# Nanobody variants against a Burkholderia ASCH domain-containing protein

Target sequence: MSTQMCIDLPAVEPVVSTEIVLSLQDRAYELIKSGVKKLEFRKRWRSGPCIAYIYRSGSRKELSAYMKLGAPIYGSPQEIGRLAEQMLPGNGPAVEEYLMSTQGGYAIPIEEFREFPPFSLAELRVMGFHPPQYFFYLSNYPELQRALEVRRYG

Starting nanobody (VHH) sequence: QVQLQESGGGLVQPGGSLRLSCAASGFISKSAFMSWVRQAPGKGLEVVSDIVNNGNYTYYADSVRGRFTISRDNAKNTLYLQMNSLKPEDTAVYYCAKLLFVGYEDQFDYRGPGTQVTVSS

Structure prediction before any mutation:
Amino acid sequence: MSTQMCIDLPAVEPVVSTEIVLSLQDRAYELIKSGVKKLEFRKRWRSGPCIAYIYRSGSRKELSAYMKLGAPIYGSPQEIGRLAEQMLPGNGPAVEEYLMSTQGGYAIPIEEFREFPPFSLAELRVMGFHPPQYFFYLSNYPELQRALEVRRYG
Amino acid sequence: QVQLQESGGGLVQPGGSLRLSCAASGFISKSAFMSWVRQAPGKGLEVVSDIVNNGNYTYYADSVRGRFTISRDNAKNTLYLQMNSLKPEDTAVYYCAKLLFVGYEDQFDYRGPGTQVTVSS
């Protein structure tokens, strides 16, 4: 028997992902859920990949899913429009037009989408939640973060 | 440029049906999103349904799912919305539109005056 079973093995350090909460309209949510929408397009974004928990701001008013977002791709409206065209033929000109006001923007890969039993807005408010206008970092809301981890994995 | 003309609205009792049409002049890519959008009195715009014109995807708002059906006739260059089991809350002006963007912000283009649907006893 190896004496190494009595010695602590080197731990694999967990990779701590940045976690955010963002709002989406029901239409965008359904496109992501269906697999049709594989890129999110934003005029302004953060660097690096993240986990994004999704608050549905339309009629649902609930937090019901997360997605894994890849590293954002920054480019001109034309460059990002070409990515949108590759993702969904016909969508390129619309995305290009959207990004013209900032003369550039981000394509953000959607690498995973998973639903979980939703939190109602009433439940969220008990934890100090306010619907994000764009996004917020979950690390600033540790009670909410713990509740989301339980709902995601439980 | 594509021009869109809606028709088929009217006054109908609760539980009734209507079929809306949207005639398009000019070319619309089979990959374009075409949508029905409505505006109820005193309310903002609501995207009711989408179709990708190649037929592989449809979307319905929760408020209409199971009651409304979007479809497209490519030979006639016409978009349809079959509306069944109508409710008073479906009362609105209905517009067809070509979507410019799908994401955090929806952008769309209205091409005509819309068609009024009124559901009242």

The site on the Burkholderia ASCH domain-containing protein included a helix bearing Asp26, Arg27, Glu30 and Leu31, a loop at Leu88 to Gly90, and a helix bearing Asn91, Ala94 and Tyr98. Strand residues Glu40 to Arg42 also contributed. Numbering ran sequentially along each chain, without an antibody numbering scheme, and all mutations were in the binder.

All structures and effects on binding were computed, and are plausible estimates rather than measurements. Each candidate was built from and compared with the best design so far, termed the baseline.

## p.Phe33Glu and p.Glu105Met

Compared with the starting baseline, p.Phe33Glu with p.Glu105Met produced looser predicted binding. Binder Phe33 in CDR1 had rested against target Leu31 and Leu88, and Glu105 in CDR3 against target Tyr98. The candidate could not be placed reliably. A carboxylate probably suited the leucines poorly, although neither mutation was tested alone.

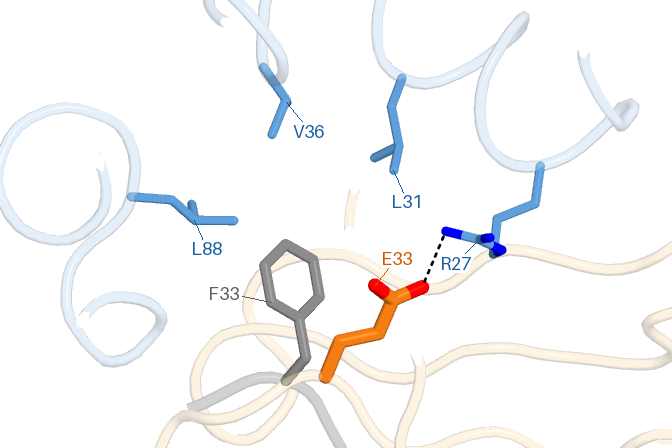
Binder p.Phe33Glu, with the old side chain in gray, the new one in orange, and target Arg27, Leu31, Val36 and Leu88 in blue. Each close-up shows one of several predicted models, with close polar atoms joined by dashes; a bond that most other predictions lack is treated as absent in the text.

## p.Tyr57Val and p.Tyr104Phe

After p.Tyr57Val and p.Tyr104Phe, the binder was predicted to hold the target more loosely than the baseline did. Tyr57 in CDR2 had covered target Leu31, Ser34 and Val36. Tyr104 in CDR3 had lain against target Arg42 and Tyr134 and hydrogen-bonded to the Gln133 backbone. No dependable pose emerged. Valine may have been too short to replace the CDR2 ring, but the effects were not separated.

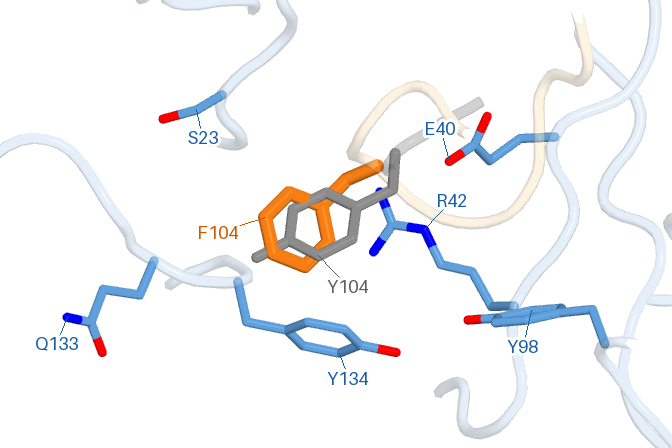
Binder p.Tyr104Phe with target Glu40, Arg42, Gln133 and Tyr134.

## p.Ser31Asp and p.Leu100Val

Together, p.Ser31Asp and p.Leu100Val weakened predicted binding. Ser31 in CDR1 had hydrogen-bonded to the backbone of target Pro89, and Leu100 in CDR3 had touched target Ala94. The new arrangement was uncertain. Aspartate normally cannot donate a hydrogen bond to a carbonyl, and valine has less reach than leucine, so either could have contributed.

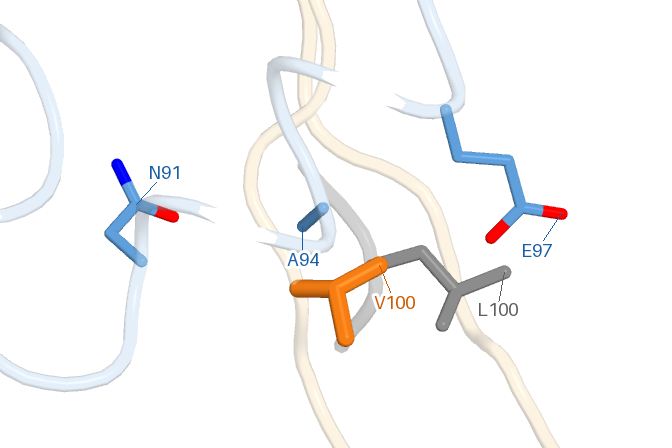
Binder p.Leu100Val, superimposed on the baseline pose, with target Asn91, Ala94 and Glu97.

## p.Ser35Trp and p.Val102Lys

Relative to the baseline, p.Ser35Trp with p.Val102Lys gave much looser modelled binding. Ser35 in CDR1 had made no consistent contact, whereas Val102 in CDR3 had met target Arg27 and Leu31. No reliable complex was obtained. Crowding by tryptophan and repulsion between lysine and target Arg27 were both possible causes.

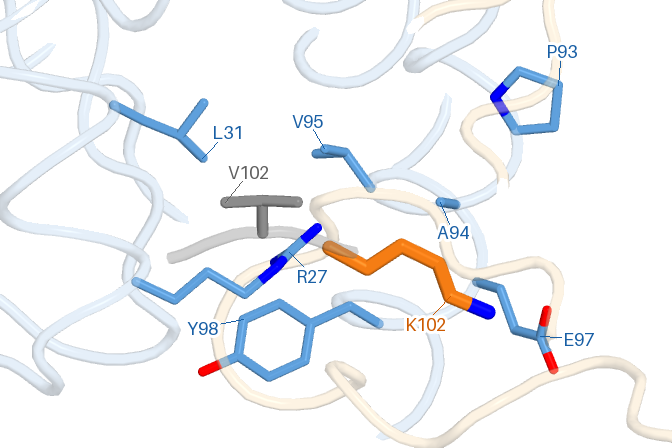
Binder p.Val102Lys, superimposed on the baseline pose, with target Arg27, Leu31, Val95 and Tyr98.

## p.Val52Leu

After p.Val52Leu, the binder was expected to grip the target more tightly than the baseline did. Val52 in CDR2 had lacked a stable partner, but leucine reached target Leu88. The additional carbon probably closed a gap between nonpolar side chains. This candidate became the baseline.

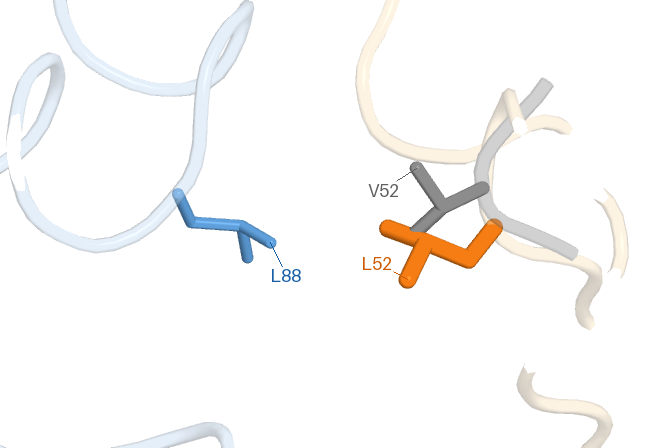
Binder p.Val52Leu with target Leu88.

## p.Asp50Ile

The p.Asp50Ile mutation greatly weakened predicted binding. Asp50 in CDR2 had formed a salt bridge with target Arg27, and the isoleucine candidate could not be positioned with confidence. This single mutation suggested that the arginine needed a charged partner here, which a hydrocarbon could not supply.

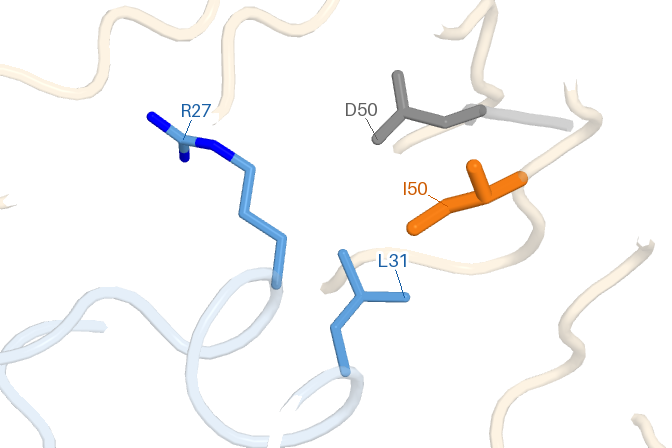
Binder p.Asp50Ile with target Arg27 and Leu31.

## p.Tyr104Ser and p.Gln107Arg

Compared with the baseline, p.Tyr104Ser with p.Gln107Arg in CDR3 produced tighter predicted binding. Binder Tyr104 had contacted target Arg42, Gln133 and Tyr134. The smaller serine touched target Leu24 and hydrogen-bonded to Arg42 and, through its own backbone, to Glu40. Binder Gln107 had no persistent contact in the baseline, whereas arginine lay against target Tyr98, a pairing that can favor a cation beside an aromatic ring.

Elsewhere, binder Ala32 gained contact with target Leu88, and binder Glu105 left target Tyr98. Neither mutation could be credited alone, and both were carried forward.

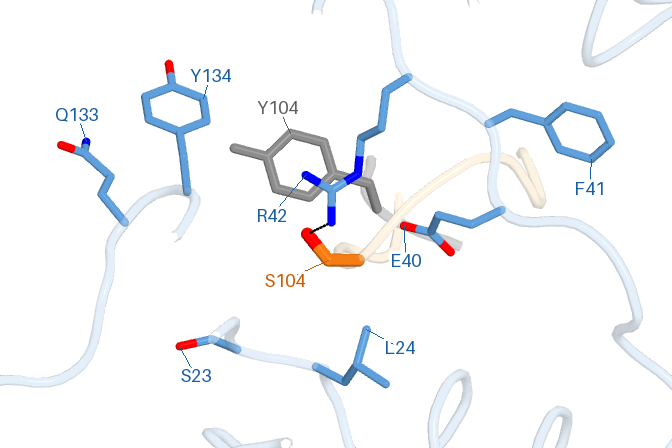
Binder p.Tyr104Ser with target Leu24, Glu40, Arg42 and Tyr134.

## p.Tyr57Lys

After p.Tyr57Lys, the modelled binder held the target far more loosely than the baseline did. Binder Tyr57 had spanned target Leu31, Ser34 and Val36, and no trustworthy pose remained with lysine. A flexible, charged chain was presumably a poor substitute for a broad ring on this largely nonpolar patch.

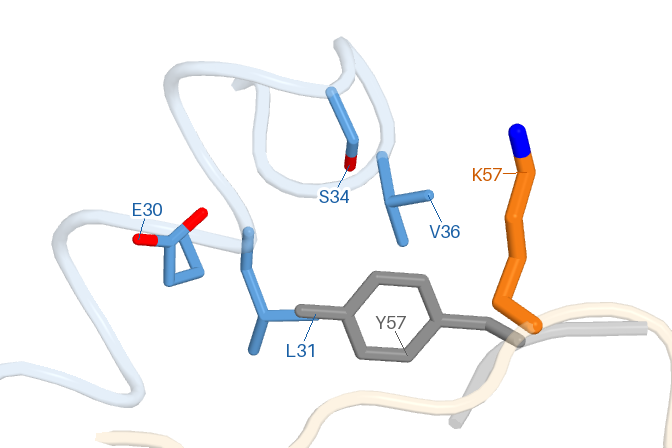
Binder p.Tyr57Lys with target Glu30, Leu31, Ser34 and Val36.

## p.Tyr59Gln and p.Asp106Met

Combining p.Tyr59Gln and p.Asp106Met sharply weakened computed binding. Tyr59 in CDR2 had lain along target Asp26, Arg27 and Glu30, while Asp106 in CDR3 had touched target Gln25 and formed a salt bridge with Arg27. The candidate's placement was unresolved, and loss of the ring could not be distinguished from the CDR3 change.

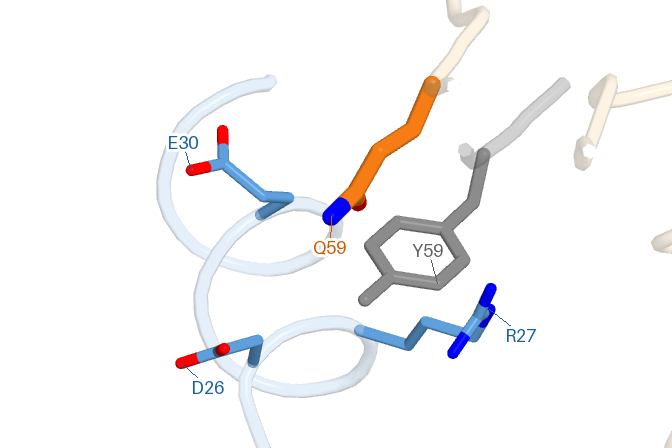
Binder p.Tyr59Gln with target Asp26, Arg27 and Glu30.

## p.Val102Tyr

Against the baseline, p.Val102Tyr produced roughly equivalent predicted binding. Binder Val102 by then sat against target Val95 and Tyr98. Tyrosine kept only the Tyr98 contact, which binder Arg107 lost. The larger ring may simply have traded one contact for another, and valine was retained.

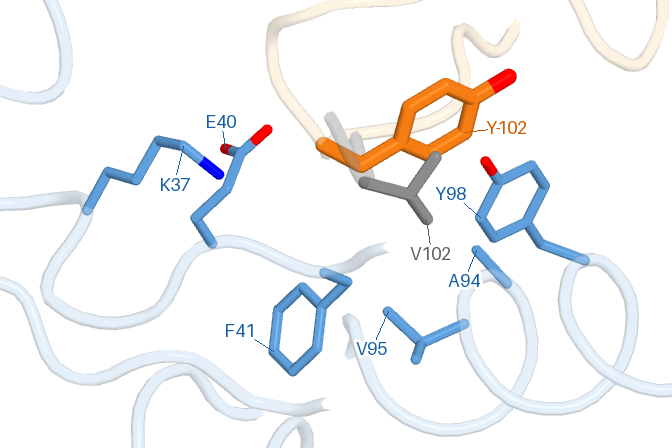
Binder p.Val102Tyr with target Ala94, Val95 and Tyr98.

## p.Asp50Gly and p.Glu105Lys

After p.Asp50Gly and p.Glu105Lys, the predicted hold on the target was much looser than the baseline's. Glycine removed the carboxylate that had paired with target Arg27, whereas binder Glu105 had no steady partner in this baseline. No confident model resulted. Loss of the salt bridge was the likelier cause, given p.Asp50Ile, although the charge reversal may have contributed.

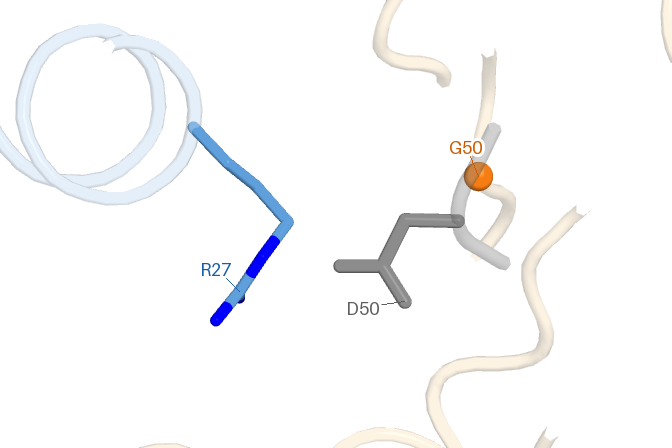
Binder p.Asp50Gly with target Arg27.

## p.Leu52Gln and p.Tyr57Ser

The pair p.Leu52Gln and p.Tyr57Ser greatly weakened modelled binding. Binder Leu52 had only grazed target Leu88 in this baseline, while binder Tyr57 still covered target Leu31, Ser34 and Val36. The new contacts could not be assigned reliably. Both mutations removed nonpolar surface from CDR2, which plausibly accounted for the decline.

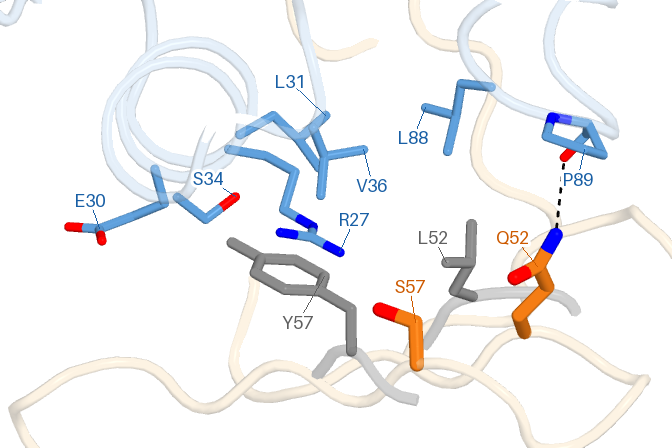
Binder p.Leu52Gln and p.Tyr57Ser with target Leu31, Ser34, Val36 and Leu88.

## p.Phe101Ile and p.Asp106Pro

Compared with the baseline, p.Phe101Ile with p.Asp106Pro in CDR3 produced much tighter predicted binding. Isoleucine preserved phenylalanine's contact with target Leu31 and its backbone hydrogen bond to Asn91, but no longer packed against Lys37, Leu88 or Asn91. Proline gave up the salt bridge with target Arg27, instead hydrogen-bonding to it through the binder backbone and nestling against target Arg27, Ala28 and Leu31.

Binder Phe33 replaced Ala32 against target Gly90 and Asn91, and framework Val47 regained contact with target Arg27. Proline may have stiffened the loop and supplied nonpolar surface to the helix, but its share was not isolated. Both mutations entered the baseline.

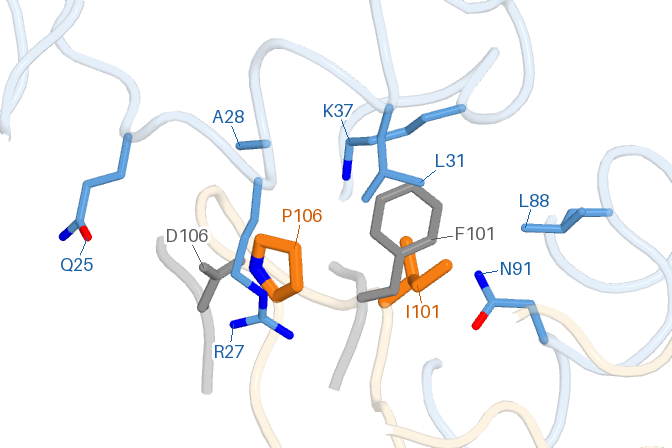
Binder p.Phe101Ile and p.Asp106Pro with target Arg27, Ala28, Leu31 and Asn91.

## p.Gly103Val

After p.Gly103Val, the binder was predicted to hold on far more loosely than the baseline did. The backbone of Gly103 in CDR3 had hydrogen-bonded to target Lys37 and to the Phe41 backbone. Valine lost these bonds and touched target Tyr98, and the pose shifted, with binder Phe33 leaving target Gly90 and Asn91. The close backbone approach probably depended on glycine's small size or conformational freedom.

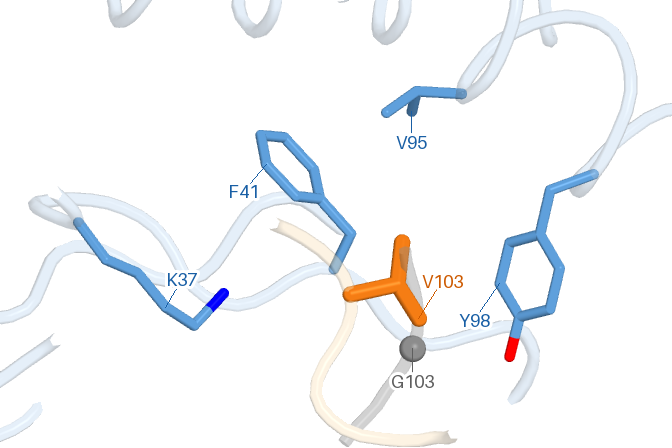
Binder p.Gly103Val with target Lys37, Phe41, Val95 and Tyr98.

## p.Leu99Ile and p.Leu100Ile

Together, p.Leu99Ile and p.Leu100Ile in CDR3 severely weakened predicted binding. Binder residue 99 still only brushed target Arg27, and residue 100 made fuller contact with target Ala94, so these contacts did not explain the result. Elsewhere, binder Leu52, Asn53 and Val102 lost interactions with target Val36, Pro89 and Ala94, respectively. Branching close to the backbone may have disturbed the loop and its neighbors.

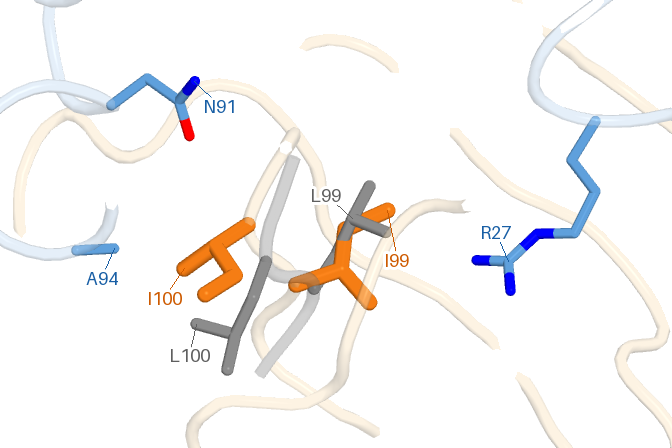
Binder p.Leu99Ile and p.Leu100Ile with target Arg27, Asn91 and Ala94.

## p.Pro106Trp

Relative to the baseline, p.Pro106Trp gave about the same computed binding. Tryptophan covered target Arg27, Ala28 and Leu31, as proline had, but lacked the backbone hydrogen bond. Among other changes, binder Ser35 gained a hydrogen bond to target Arg27 and binder Arg65 a salt bridge with target Glu30, while contacts with target Val36 and Lys37 were lost. Gains and losses apparently balanced, and proline was kept.

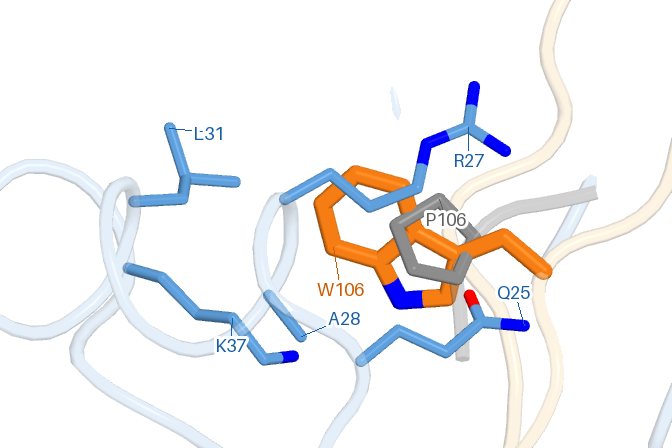
Binder p.Pro106Trp with target Arg27, Ala28, Leu31 and Lys37.

## p.Asn53Tyr and p.Pro106Ile

After p.Asn53Tyr and p.Pro106Ile, the expected grip was much looser than the baseline's. Asn53 in CDR2 had hydrogen-bonded to the backbone of target Pro89, whereas tyrosine found no lasting contact. Isoleucine still touched target Arg27 but lost the hydrogen bond to it, along with the packing against Ala28 and Leu31. Either loss could have mattered.

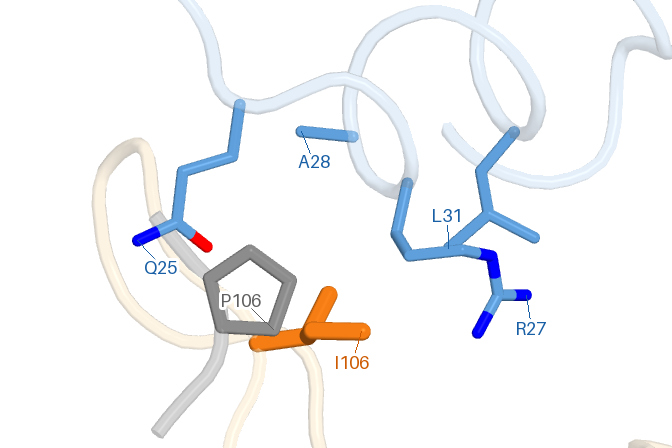
Binder p.Pro106Ile with target Gln25, Arg27, Ala28 and Leu31.

## The design with p.Val52Leu, p.Phe101Ile, p.Tyr104Ser, p.Asp106Pro and p.Gln107Arg

The best design carried these five mutations. Its interface was modelled confidently, and it was predicted to bind far better than the starting nanobody.

Final sequence: QVQLQESGGGLVQPGGSLRLSCAASGFISKSAFMSWVRQAPGKGLEVVSDILNNGNYTYYADSVRGRFTISRDNAKNTLYLQMNSLKPEDTAVYYCAKLLIVGSEPRFDYRGPGTQVTVSS

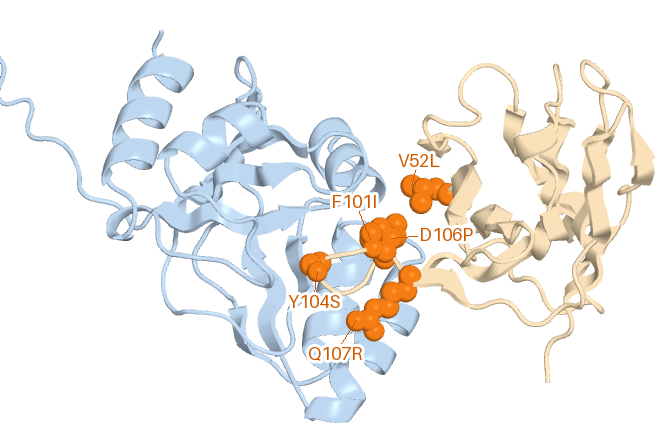
The whole final complex, with the target in pale blue, the binder in pale orange and side chains differing from the start as orange spheres.

In CDR2, the predictions favored a carboxylate at binder position 50 opposite target Arg27, and an aromatic ring at 57 over target Leu31, Ser34 and Val36. Single mutations supported both, as well as leucine over valine at 52. Binder Phe33, Asn53 and Tyr59 also carried the interface, with the rings providing packing and the amide a hydrogen bond, although they were changed only in paired mutations.

In CDR3, the predictions favored glycine at 103 and a residue at 106 able to cover target Arg27, Ala28 and Leu31, as proline and tryptophan did. Valine or tyrosine at binder position 102 served against target Tyr98. Nonpolar Ile101, small polar Ser104 and cationic Arg107 in the binder were favored only as members of pairs, and Ser104 was not among the final contacts.

The predictions argued against removing the charge of binder Asp50, replacing Tyr57 with a small or charged residue, placing a branched side chain at 103, or exchanging both Leu99 and Leu100 for isoleucine. Overall, they favored a binder that paired with target Arg27, surrounded target Leu31 with nonpolar side chains and brought its CDR3 backbone against the target's strand.